**Workshop Notes: Fitting a Nanobody to a TolC Family Protein**

The target is a TolC family protein from a Rhodospirillaceae bacterium, possibly a single domain of it: MKLSWQSLLTARNRLDLLENAVNIATEVFISRKKLREAGKETVINVLDAENEVSNAQINYTAASYDERLSIYQLLLSMGRLNPAFLNLS
The starting design is a nanobody, numbered straight along the chain shown: QVQLVESGGGLVQAGGSLRLSCAASGISVKGRPMAWYRQDPGKQRALVARILALGNTDYDDSVKGRFTISRDNAKNTVHLQMNSLKPEDTAVYYCNAIVIIRPIEYWGQGTQVTVSS

The predicted pose of the binder on its target:
């Protein structure tokens, strides 16, 4: 019970950090695209920013699965996992 | 569950000020693109002010210099300080939160701002 709760809190904290990273990477990418249109940024730097968006999205997606797993592990430790509760639809 | 609740609207005389608040629950305002939109009867919602992940702000030309968007991470709220109000500022104002990665947007129910002559 206690370890499952700590795992969920850790997963949610990581998920929040990784979502912030997606937001920041996206903001940087958009800014560099605008600078490129104004002739003030290199194509390589725009592509690097685009890659960082993709990496942040991948990391977030992995963390979102970890958070979901932690939720199920907590519910299992509480004796609340059964077919009706899981809403298999 | 994500919920945005606007407050601070009301009736004010032209030249006056209002401070709108958007209380967020189930979602953090820290590091998140947040915005205020307005809706006139029969029209689509239009962007009024936006605050981005790094704190950069963006405003509709009609409100620049009069309105200020800000974020309070400790209270998990976003504010719109509305100064030098004009009758044309009369509208329903909506708080907006963006989850870029899903993607999904969340909206509040709106708060009425009425500016009398």
């Amino acid at each position: 019970m206690k370890l499952s709760w700590q795992s969920l809190l850790t997963a949610r904290n990581r998920l929040d950090l990784l979502e912030n990273a997606v937001n920041i990477a996206t903001e940087v990418f958009i800014s560099r695209k605008k600078l490129r249109e104004a002739g003030k940024e290199t194509v390589i730097n725009v592509l690097d920013a685009e890659n960082e968006v993709s990496n942040a999205q991948i990391n977030y997606t992995a963390a979102s699965y970890d958070e979901r797993l932690s939720i199920y592990q907590l519910l299992l430790s509480m004796g609340r996992l059964n077919p009706a509760f899981l809403n298999l639809s | 569950q994500v919920q945005l609740v606007e407050s601070g609207g009301g009736l004010v005389q032209a030249g006056g000020s209002l401070r709108l608040s958007c209380a967020a629950s189930g979602i953090s305002v820290k590091g998140r693109p947040m915005a205020w939109y307005r809706q006139d009867p029969g029209k689509q919602r239009a962007l009024v002010a936006r605050i981005l992940a790094l704190g950069n702000t963006d405003y509709d030309d009609s409100v620049k210099g009069r309105f200020t968007i800000s974020r309070d991470n400790a209270k998990n709220t976003v504010h719109l300080q509305m100064n030098s109000l004009k009758p044309e500022d009369t509208a329903v104002y909506y708080c907006n939160a963006i989850v870029i990665i899903r993607p999904i947007e969340y909206w509040g129910q709106g708060t009425q701002v009425t500016v009398s002559s």

Every structure here is a computer prediction, and the binding outcomes are scored from those predicted interfaces, not measured at the bench.

1. Do K30->S, G31->Y and R32->Y together make the predicted binder–target association less stable than in the parent sequence, meaning the best design so far (here, the starting one)?
Result: Yes, the association is predicted to become far less stable. All three residues sit in CDR1. In the parent sequence, K30 lies loosely near the target's N20, the backbone of G31 hydrogen-bonds to the target's N23, and R32 forms a salt bridge with the target's E19. With the substitutions, the model cannot place the binder reliably, so no new contacts can be read. Losing the positive charge opposite E19 may contribute, but the three changes are not separated. The parent sequence stays.

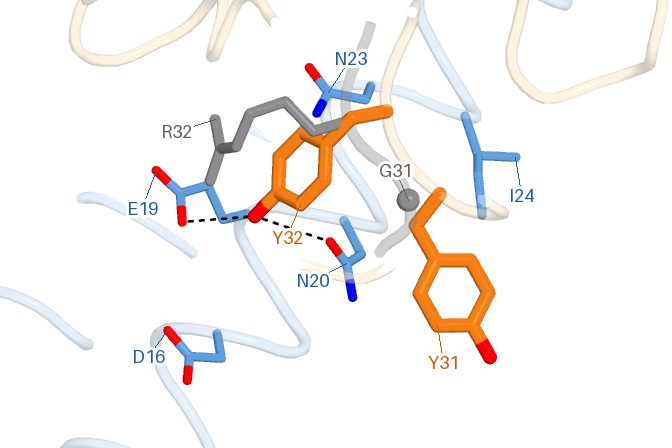
Close-up of G31->Y and R32->Y, with old side chains in gray, new ones in orange and target residues including E19, N20 and N23 in blue. Only one of the repeated predictions is pictured each time, with dashes for its possible hydrogen bonds; the description keeps to bonds found in a majority of the models.

2. Is predicted binding tighter or looser after L54->V, in CDR2?
Result: Tighter, by prediction. L54 rests against the target's I24 and E27, and its backbone hydrogen-bonds to E27. V54 keeps that backbone bond and the I24 contact, but its shorter side chain no longer rests against E27. The hydrogen bond from the binder's N56 to E27 also disappears. These contacts do not explain the gain, since the visible changes are losses. The design with V54 becomes the parent sequence.

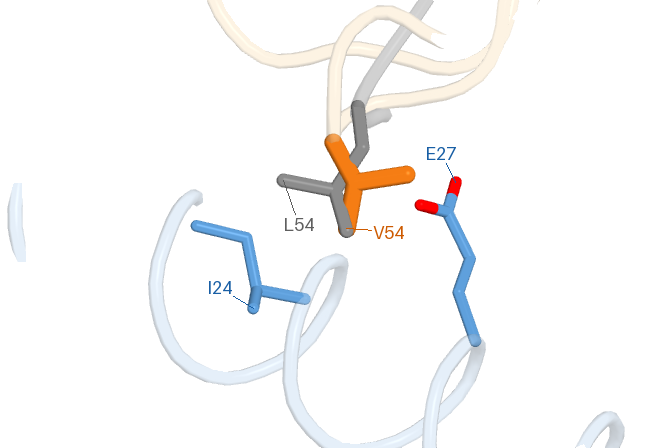
Close-up of L54->V beside the target's I24 and E27.

3. Is the P33->S variant worse at binding, by prediction, than the parent sequence?
Result: Yes, far worse. P33, in CDR1, lies against the target's N23. With S33, the predicted placement is too uncertain to show what replaces that contact. Serine is smaller and more polar than proline, so it may give up some of the nonpolar surface that P33 offers here. The parent sequence keeps P33.

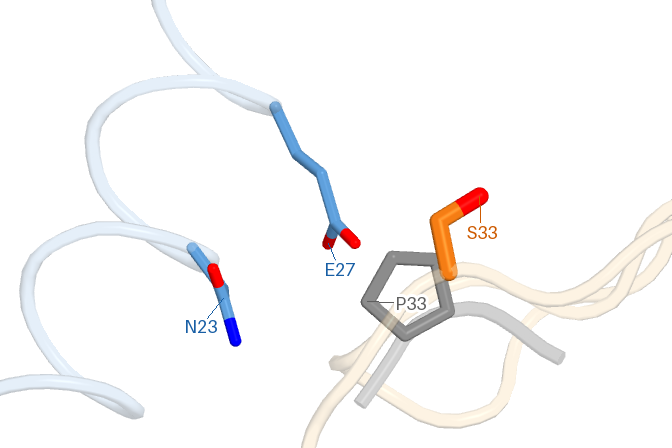
Close-up of P33->S, with the target's N23 and E27 drawn.

4. How, does the R32->Y variant fare against the target compared with the parent sequence?
Result: It is predicted to fare far worse. This is one of the substitutions from the first design, now made alone. R32 pairs its positive charge with the negative charge of the target's E19. Tyrosine is aromatic and uncharged, so it cannot form that salt bridge, which probably matters here. The model finds no dependable position for the new complex, and R32 is retained.

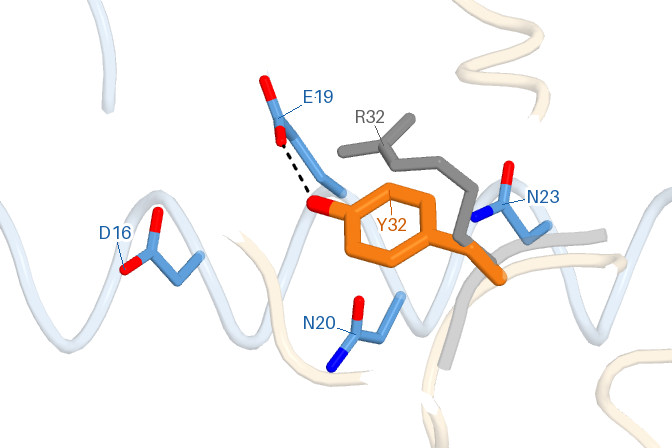
Close-up of R32->Y, with the target's D16, E19, N20 and N23 drawn.

5. True or false: the R32->Q variant is predicted to outperform the parent sequence in binding the target.
Result: False, it is predicted to underperform by a wide margin. Glutamine is polar and can hydrogen-bond, but it has no charge to match the target's E19. The salt bridge made by R32 is therefore unavailable, and the interface is again not confidently resolved. Polarity alone seems a poor substitute for positive charge at this position. The parent sequence is unchanged.

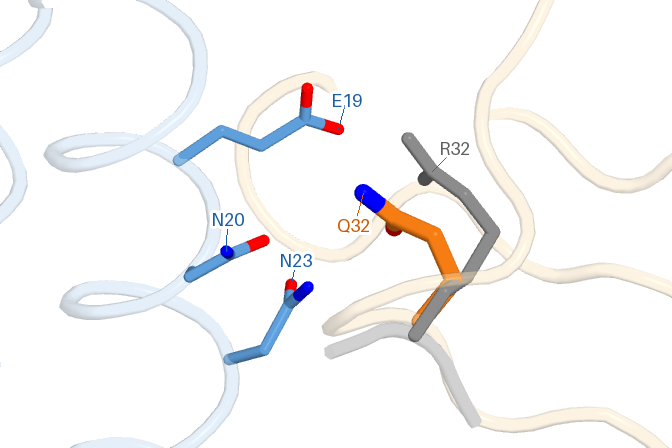
Close-up of R32->Q laid onto the earlier design's pose, near the target's E19, N20 and N23.

6. Does I101->W, in CDR3, leave the predicted binding affinity intact?
Result: No, predicted affinity drops sharply. I101 nestles among the target's V22, Q57 and Y60. Tryptophan is also largely nonpolar, but it is much bulkier, and the model gives no trustworthy arrangement for it. A likely reason is that the space beside these residues suits isoleucine's size better than a large aromatic ring. I101 stays in the parent sequence.

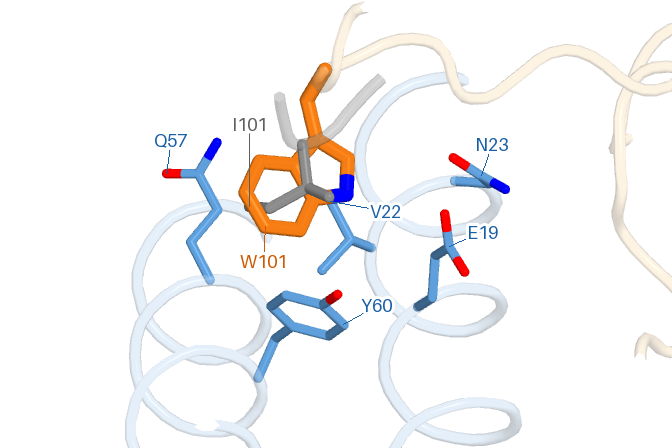
Close-up of I101->W, with target residues including V22, Q57 and Y60 drawn.

7. Does R32->L make the predicted binder–target association less stable?
Result: Yes, far less stable. Leucine offers a nonpolar side chain where R32 supplies the positive partner for the target's E19. No reliable pose emerges, so any replacement contacts remain unknown. An uncharged, greasy residue probably cannot make up for the lost salt bridge. The parent sequence still carries R32.

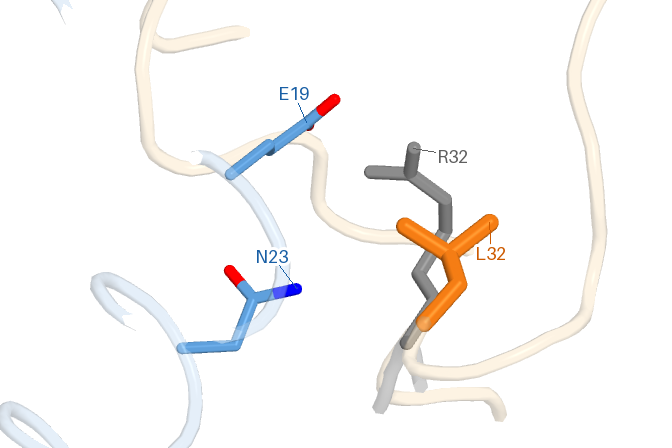
Close-up of R32->L laid onto the earlier design's pose, with the target's E19 and N23 drawn.

8. Is predicted binding tighter or looser after L52->F, A53->Y and V54->L, all in CDR2?
Result: Much looser, by prediction. L52 touches the target's E27, and F52 touches both E27 and I30. A53 touches N23, whereas Y53 reaches N20, N23 and I24; its backbone bond to E27 remains. L54 regains the side-chain contact with E27 while keeping V54's I24 contact and backbone bond. Elsewhere, the binder's N56 bonds to E27 and its D58 pairs with the target's K34, but P33 loses N23. More contacts accompany a far poorer prediction, so the contact pattern does not explain the result. The parent sequence stays.

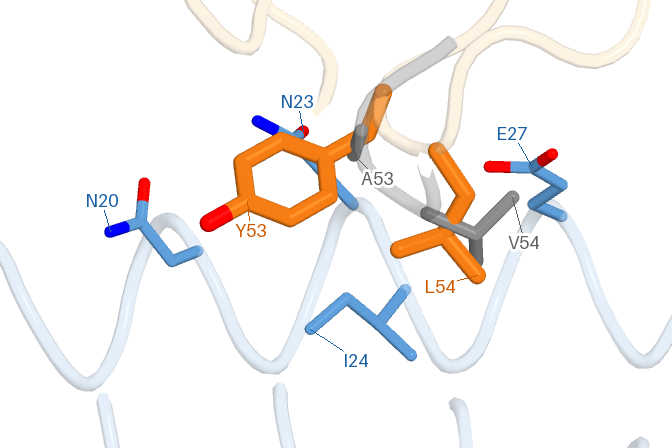
Close-up of A53->Y and V54->L, with the target's N20, N23, I24 and E27 drawn.

9. Is the variant with V99->E, I100->F and I101->V, all in CDR3, worse at predicted binding than the parent sequence?
Result: Yes, far worse. V99 sits only loosely near the target's E19, I100 contacts N23 and T26, and I101 contacts V22, Q57 and Y60. None of the replacements has a confidently predicted position. E99 would put a negative charge near the negative E19, a plausible source of repulsion, but the combination does not show which substitution does the damage. The parent sequence is kept.

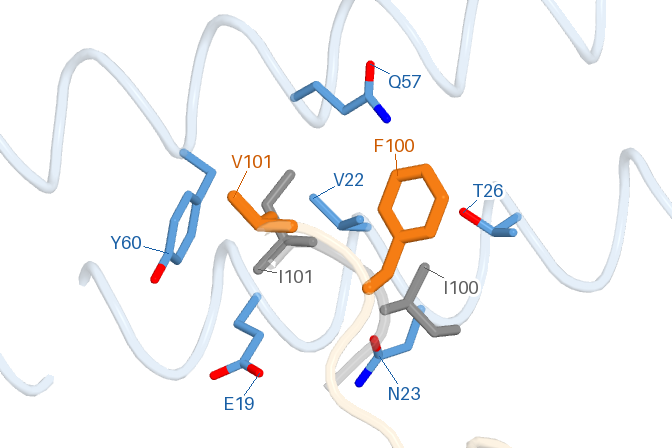
Close-up of I100->F and I101->V laid onto the earlier design's pose, with target residues including V22, N23 and Y60 drawn.

10. How, briefly, does the variant with P33->A, L52->A and I100->L fare compared with the parent sequence?
Result: It is predicted to fare far worse. P33 touches the target's N23, L52 touches E27, and I100 touches N23 and T26. The new complex is too uncertain for its contacts to be described. Alanine is smaller than either residue it replaces, so lost contact surface in CDR1 and CDR2 may contribute; the share due to each substitution is unknown. Nothing is carried forward.

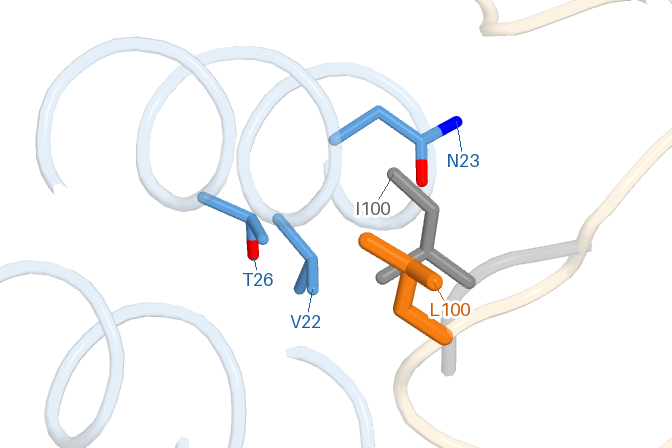
Close-up of I100->L, with the target's V22, N23 and T26 drawn.

11. True or false: the G31->Y variant is predicted to outperform the parent sequence in binding the target.
Result: True, it is predicted to outperform it. G31 has no side chain to offer and contributes only a backbone hydrogen bond to the target's N23. Y31 keeps that bond and lays its side chain against the target's N20 and I24. The added aromatic surface is a likely reason for the improvement. Y31 is carried forward in the new parent sequence.

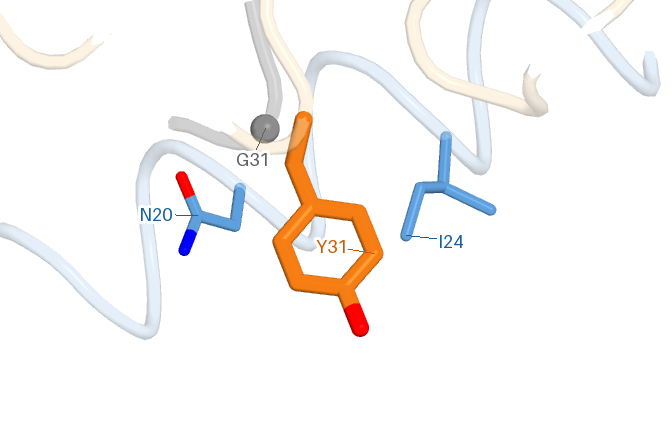
Close-up of G31->Y beside the target's N20 and I24.

12. Does R50->Y, in CDR2, leave the predicted binding affinity intact?
Result: No, predicted affinity drops severely. R50 lies close to the target's K34, and both are positively charged. Removing that like-charge pairing might be expected to help, yet the model loses any clear placement of the binder. The listed contacts do not explain why. R50 therefore stays in the parent sequence.

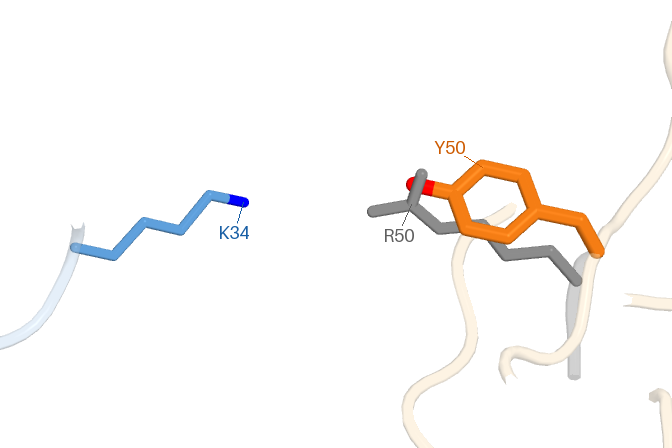
Close-up of R50->Y, with the target's K34 drawn.

13. Does D58->E, also in CDR2, make the predicted binder–target association less stable?
Result: No, predicted stability is about the same. Neither D58 nor E58 holds a lasting contact with the target here. The binder's R50 is no longer close to the target's K34, but easing that like-charge approach brings no clear gain. Glutamate keeps the negative charge on a slightly longer side chain. The parent sequence keeps D58.

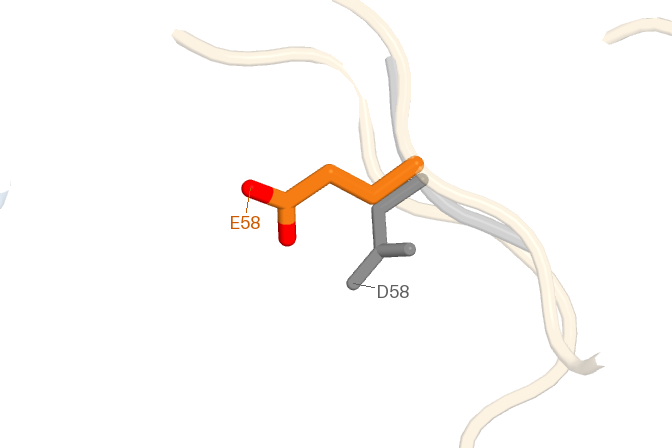
Close-up of D58->E, with no target residue near enough to be drawn.

14. Is predicted binding tighter or looser after V54->L, D58->E and P103->E?
Result: Tighter, by prediction. L54 adds contact with the target's E27 to V54's existing I24 contact and backbone bond to E27. E58 now forms a salt bridge with the target's K34, while E103, in CDR3, touches nothing steadily, as P103 did before it. A53 gains I24, N56 gains a hydrogen bond to E27, R50 moves away from K34, and I101 loses V22. Opposite charges at E58 and K34 may help, but the gain belongs to the combination. All three substitutions enter the parent sequence.

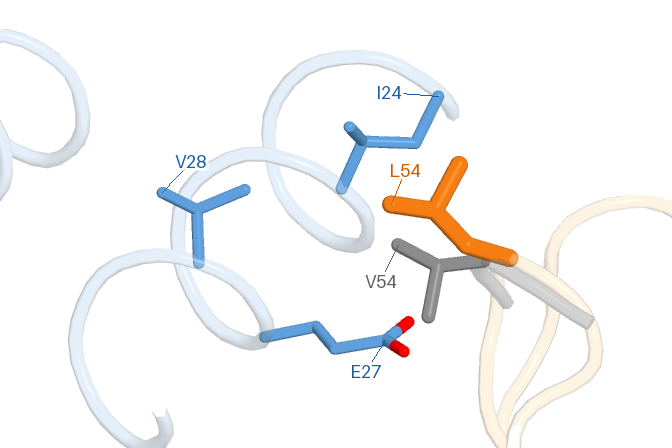
Close-up of V54->L, with the target's I24, E27 and V28 drawn.

15. Is the I101->D variant worse at predicted binding than the parent sequence?
Result: Yes, far worse. I101 rests against the target's Q57 and Y60; D101 only grazes Y60. I100 shifts from N23 and T26 to E19 and V22, while N56 gains side-chain contact with E27. Aspartate is charged and lacks isoleucine's nonpolar surface, a likely handicap here. I101 remains.

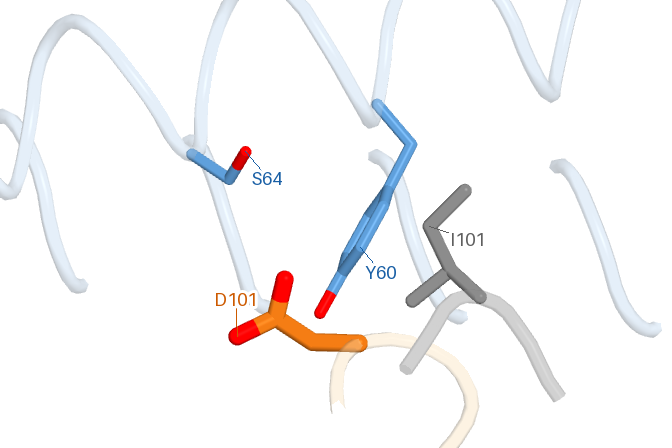
Close-up of I101->D, with the old binder laid onto the new pose and the target's Y60 and S64 drawn.

16. How does the variant with A53->G, L54->I and N56->F fare compared with the parent sequence?
Result: It is predicted to fare worse. G53 keeps the backbone bond to the target's E27 but loses A53's contacts with N23 and I24. I54 preserves L54's contacts with I24 and E27 and its backbone bond to E27. F56 has no steady contact, whereas N56 hydrogen-bonds to E27. I101 regains V22. Phenylalanine cannot replace asparagine's polar side-chain bond, which may matter, though the effects are not separated. The parent sequence stays.

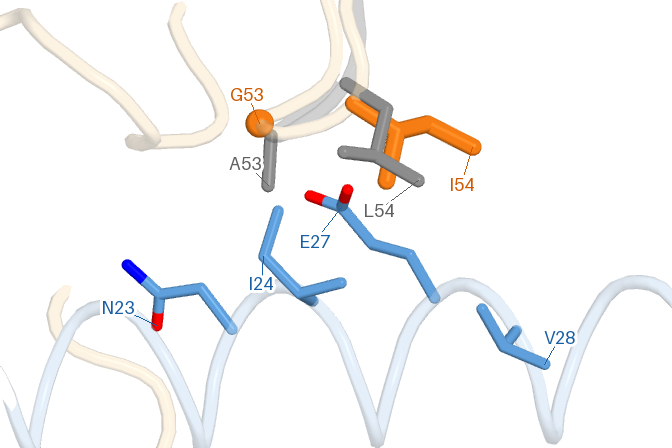
Close-up of A53->G and L54->I, with the target's N23, I24, E27 and V28 drawn.

17. True or false: the Y31->G variant is predicted to outperform the parent sequence.
Result: False, it is predicted to underperform. G31 retains the backbone bond to the target's N23 but gives up Y31's side-chain contacts with N20 and I24. The N56 bond to E27 and the E58 salt bridge with K34 also vanish. Losing the aromatic side chain plausibly weakens the interface, consistent with the gain from the reverse substitution. Y31 stays.

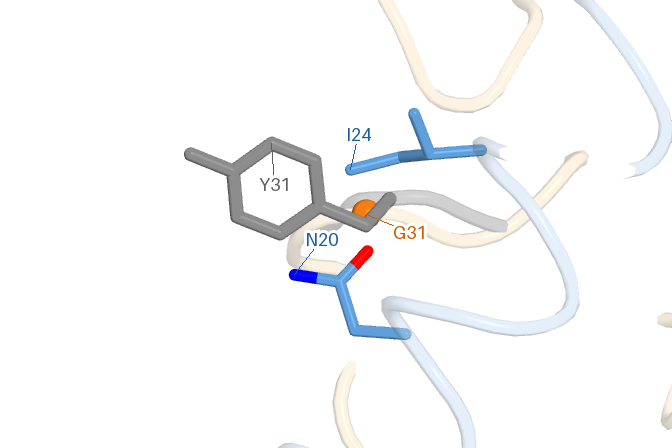
Close-up of Y31->G beside the target's N20 and I24.

18. Do R32->N, A53->R and I101->L together leave the predicted binding affinity intact?
Result: No, predicted affinity drops drastically. R32 pairs with the target's E19, A53 touches N23 and I24 and bonds to E27 through its backbone, and I101 touches Q57 and Y60. The replacements yield no settled interface. Asparagine cannot supply arginine's positive charge, a probable handicap, but the other two changes may also contribute. The parent sequence is unchanged.

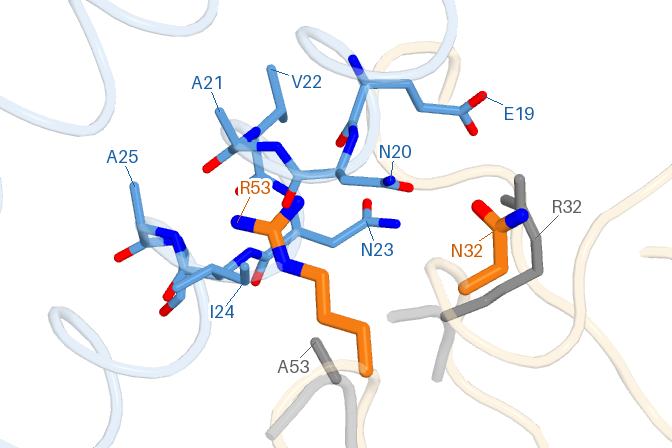
Close-up of R32->N and A53->R laid onto the earlier design's pose, with target residues including E19, N23 and I24 drawn.

19. Does A53->H make the predicted binder–target association less stable?
Result: Yes, far less stable. A53 fits against the target's N23 and I24 while its backbone bonds to E27. Histidine is much larger and more polar, and the model offers no secure placement for it. The added bulk may be hard to accommodate here. The parent sequence retains A53.

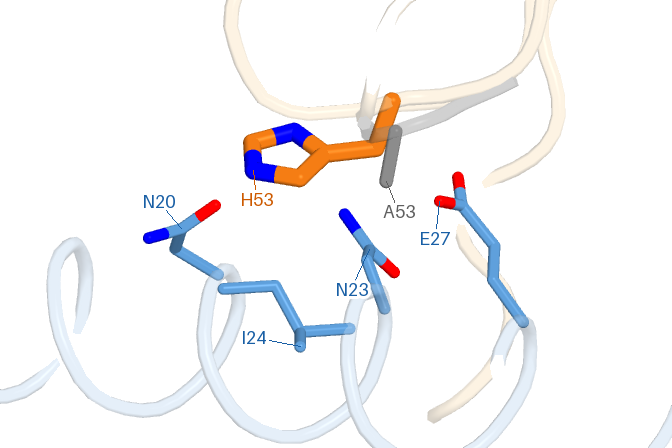
Close-up of A53->H, with the target's N20, N23, I24 and E27 drawn.

The best design is the one carrying Y31, E58 and E103, with leucine back at position 54. It is predicted to bind far better than the starting design, although its modelled interface earns only moderate confidence: QVQLVESGGGLVQAGGSLRLSCAASGISVKYRPMAWYRQDPGKQRALVARILALGNTEYDDSVKGRFTISRDNAKNTVHLQMNSLKPEDTAVYYCNAIVIIREIEYWGQGTQVTVSS

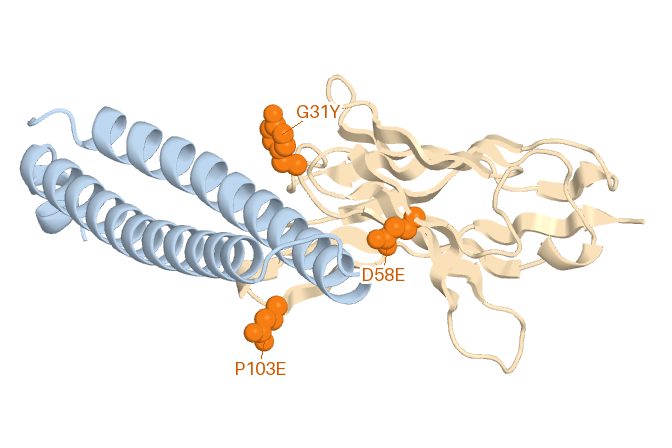
The whole final complex, with the target in pale blue, the binder in pale orange and the side chains that differ from the start shown as orange spheres.

**What this target wants from a binder**

The predictions favor a positive charge at binder position 32, facing the target's E19. Tyrosine, glutamine and leucine each fail there alone; lysine is untested. At 31, they favor tyrosine over glycine, with its side chain against N20 and I24. Proline suits position 33, beside N23, better than serine; alanine appears only in a failed combination.

In CDR2, keep position 53 small: histidine fails alone, and larger residues also appear in failed combinations. Glycine may be too small, but that evidence is mixed with other changes. Position 54 wants a modest nonpolar side chain near I24 and E27, with no settled choice between valine and leucine. Leucine at 52 and asparagine at 56 are sensible to keep, though their alternatives come only in combinations. Keep R50 as well, even though its contacts do not explain its importance. Glutamate at 58 can pair with K34, but does not help by itself in the earlier background. No contact supports a specific role for E103.

In CDR3, isoleucine at 101 suits the surface around Q57 and Y60; avoid tryptophan's bulk and aspartate's charge. Isoleucine at 100 is also worth keeping, with less certainty, because its replacements are never tested alone.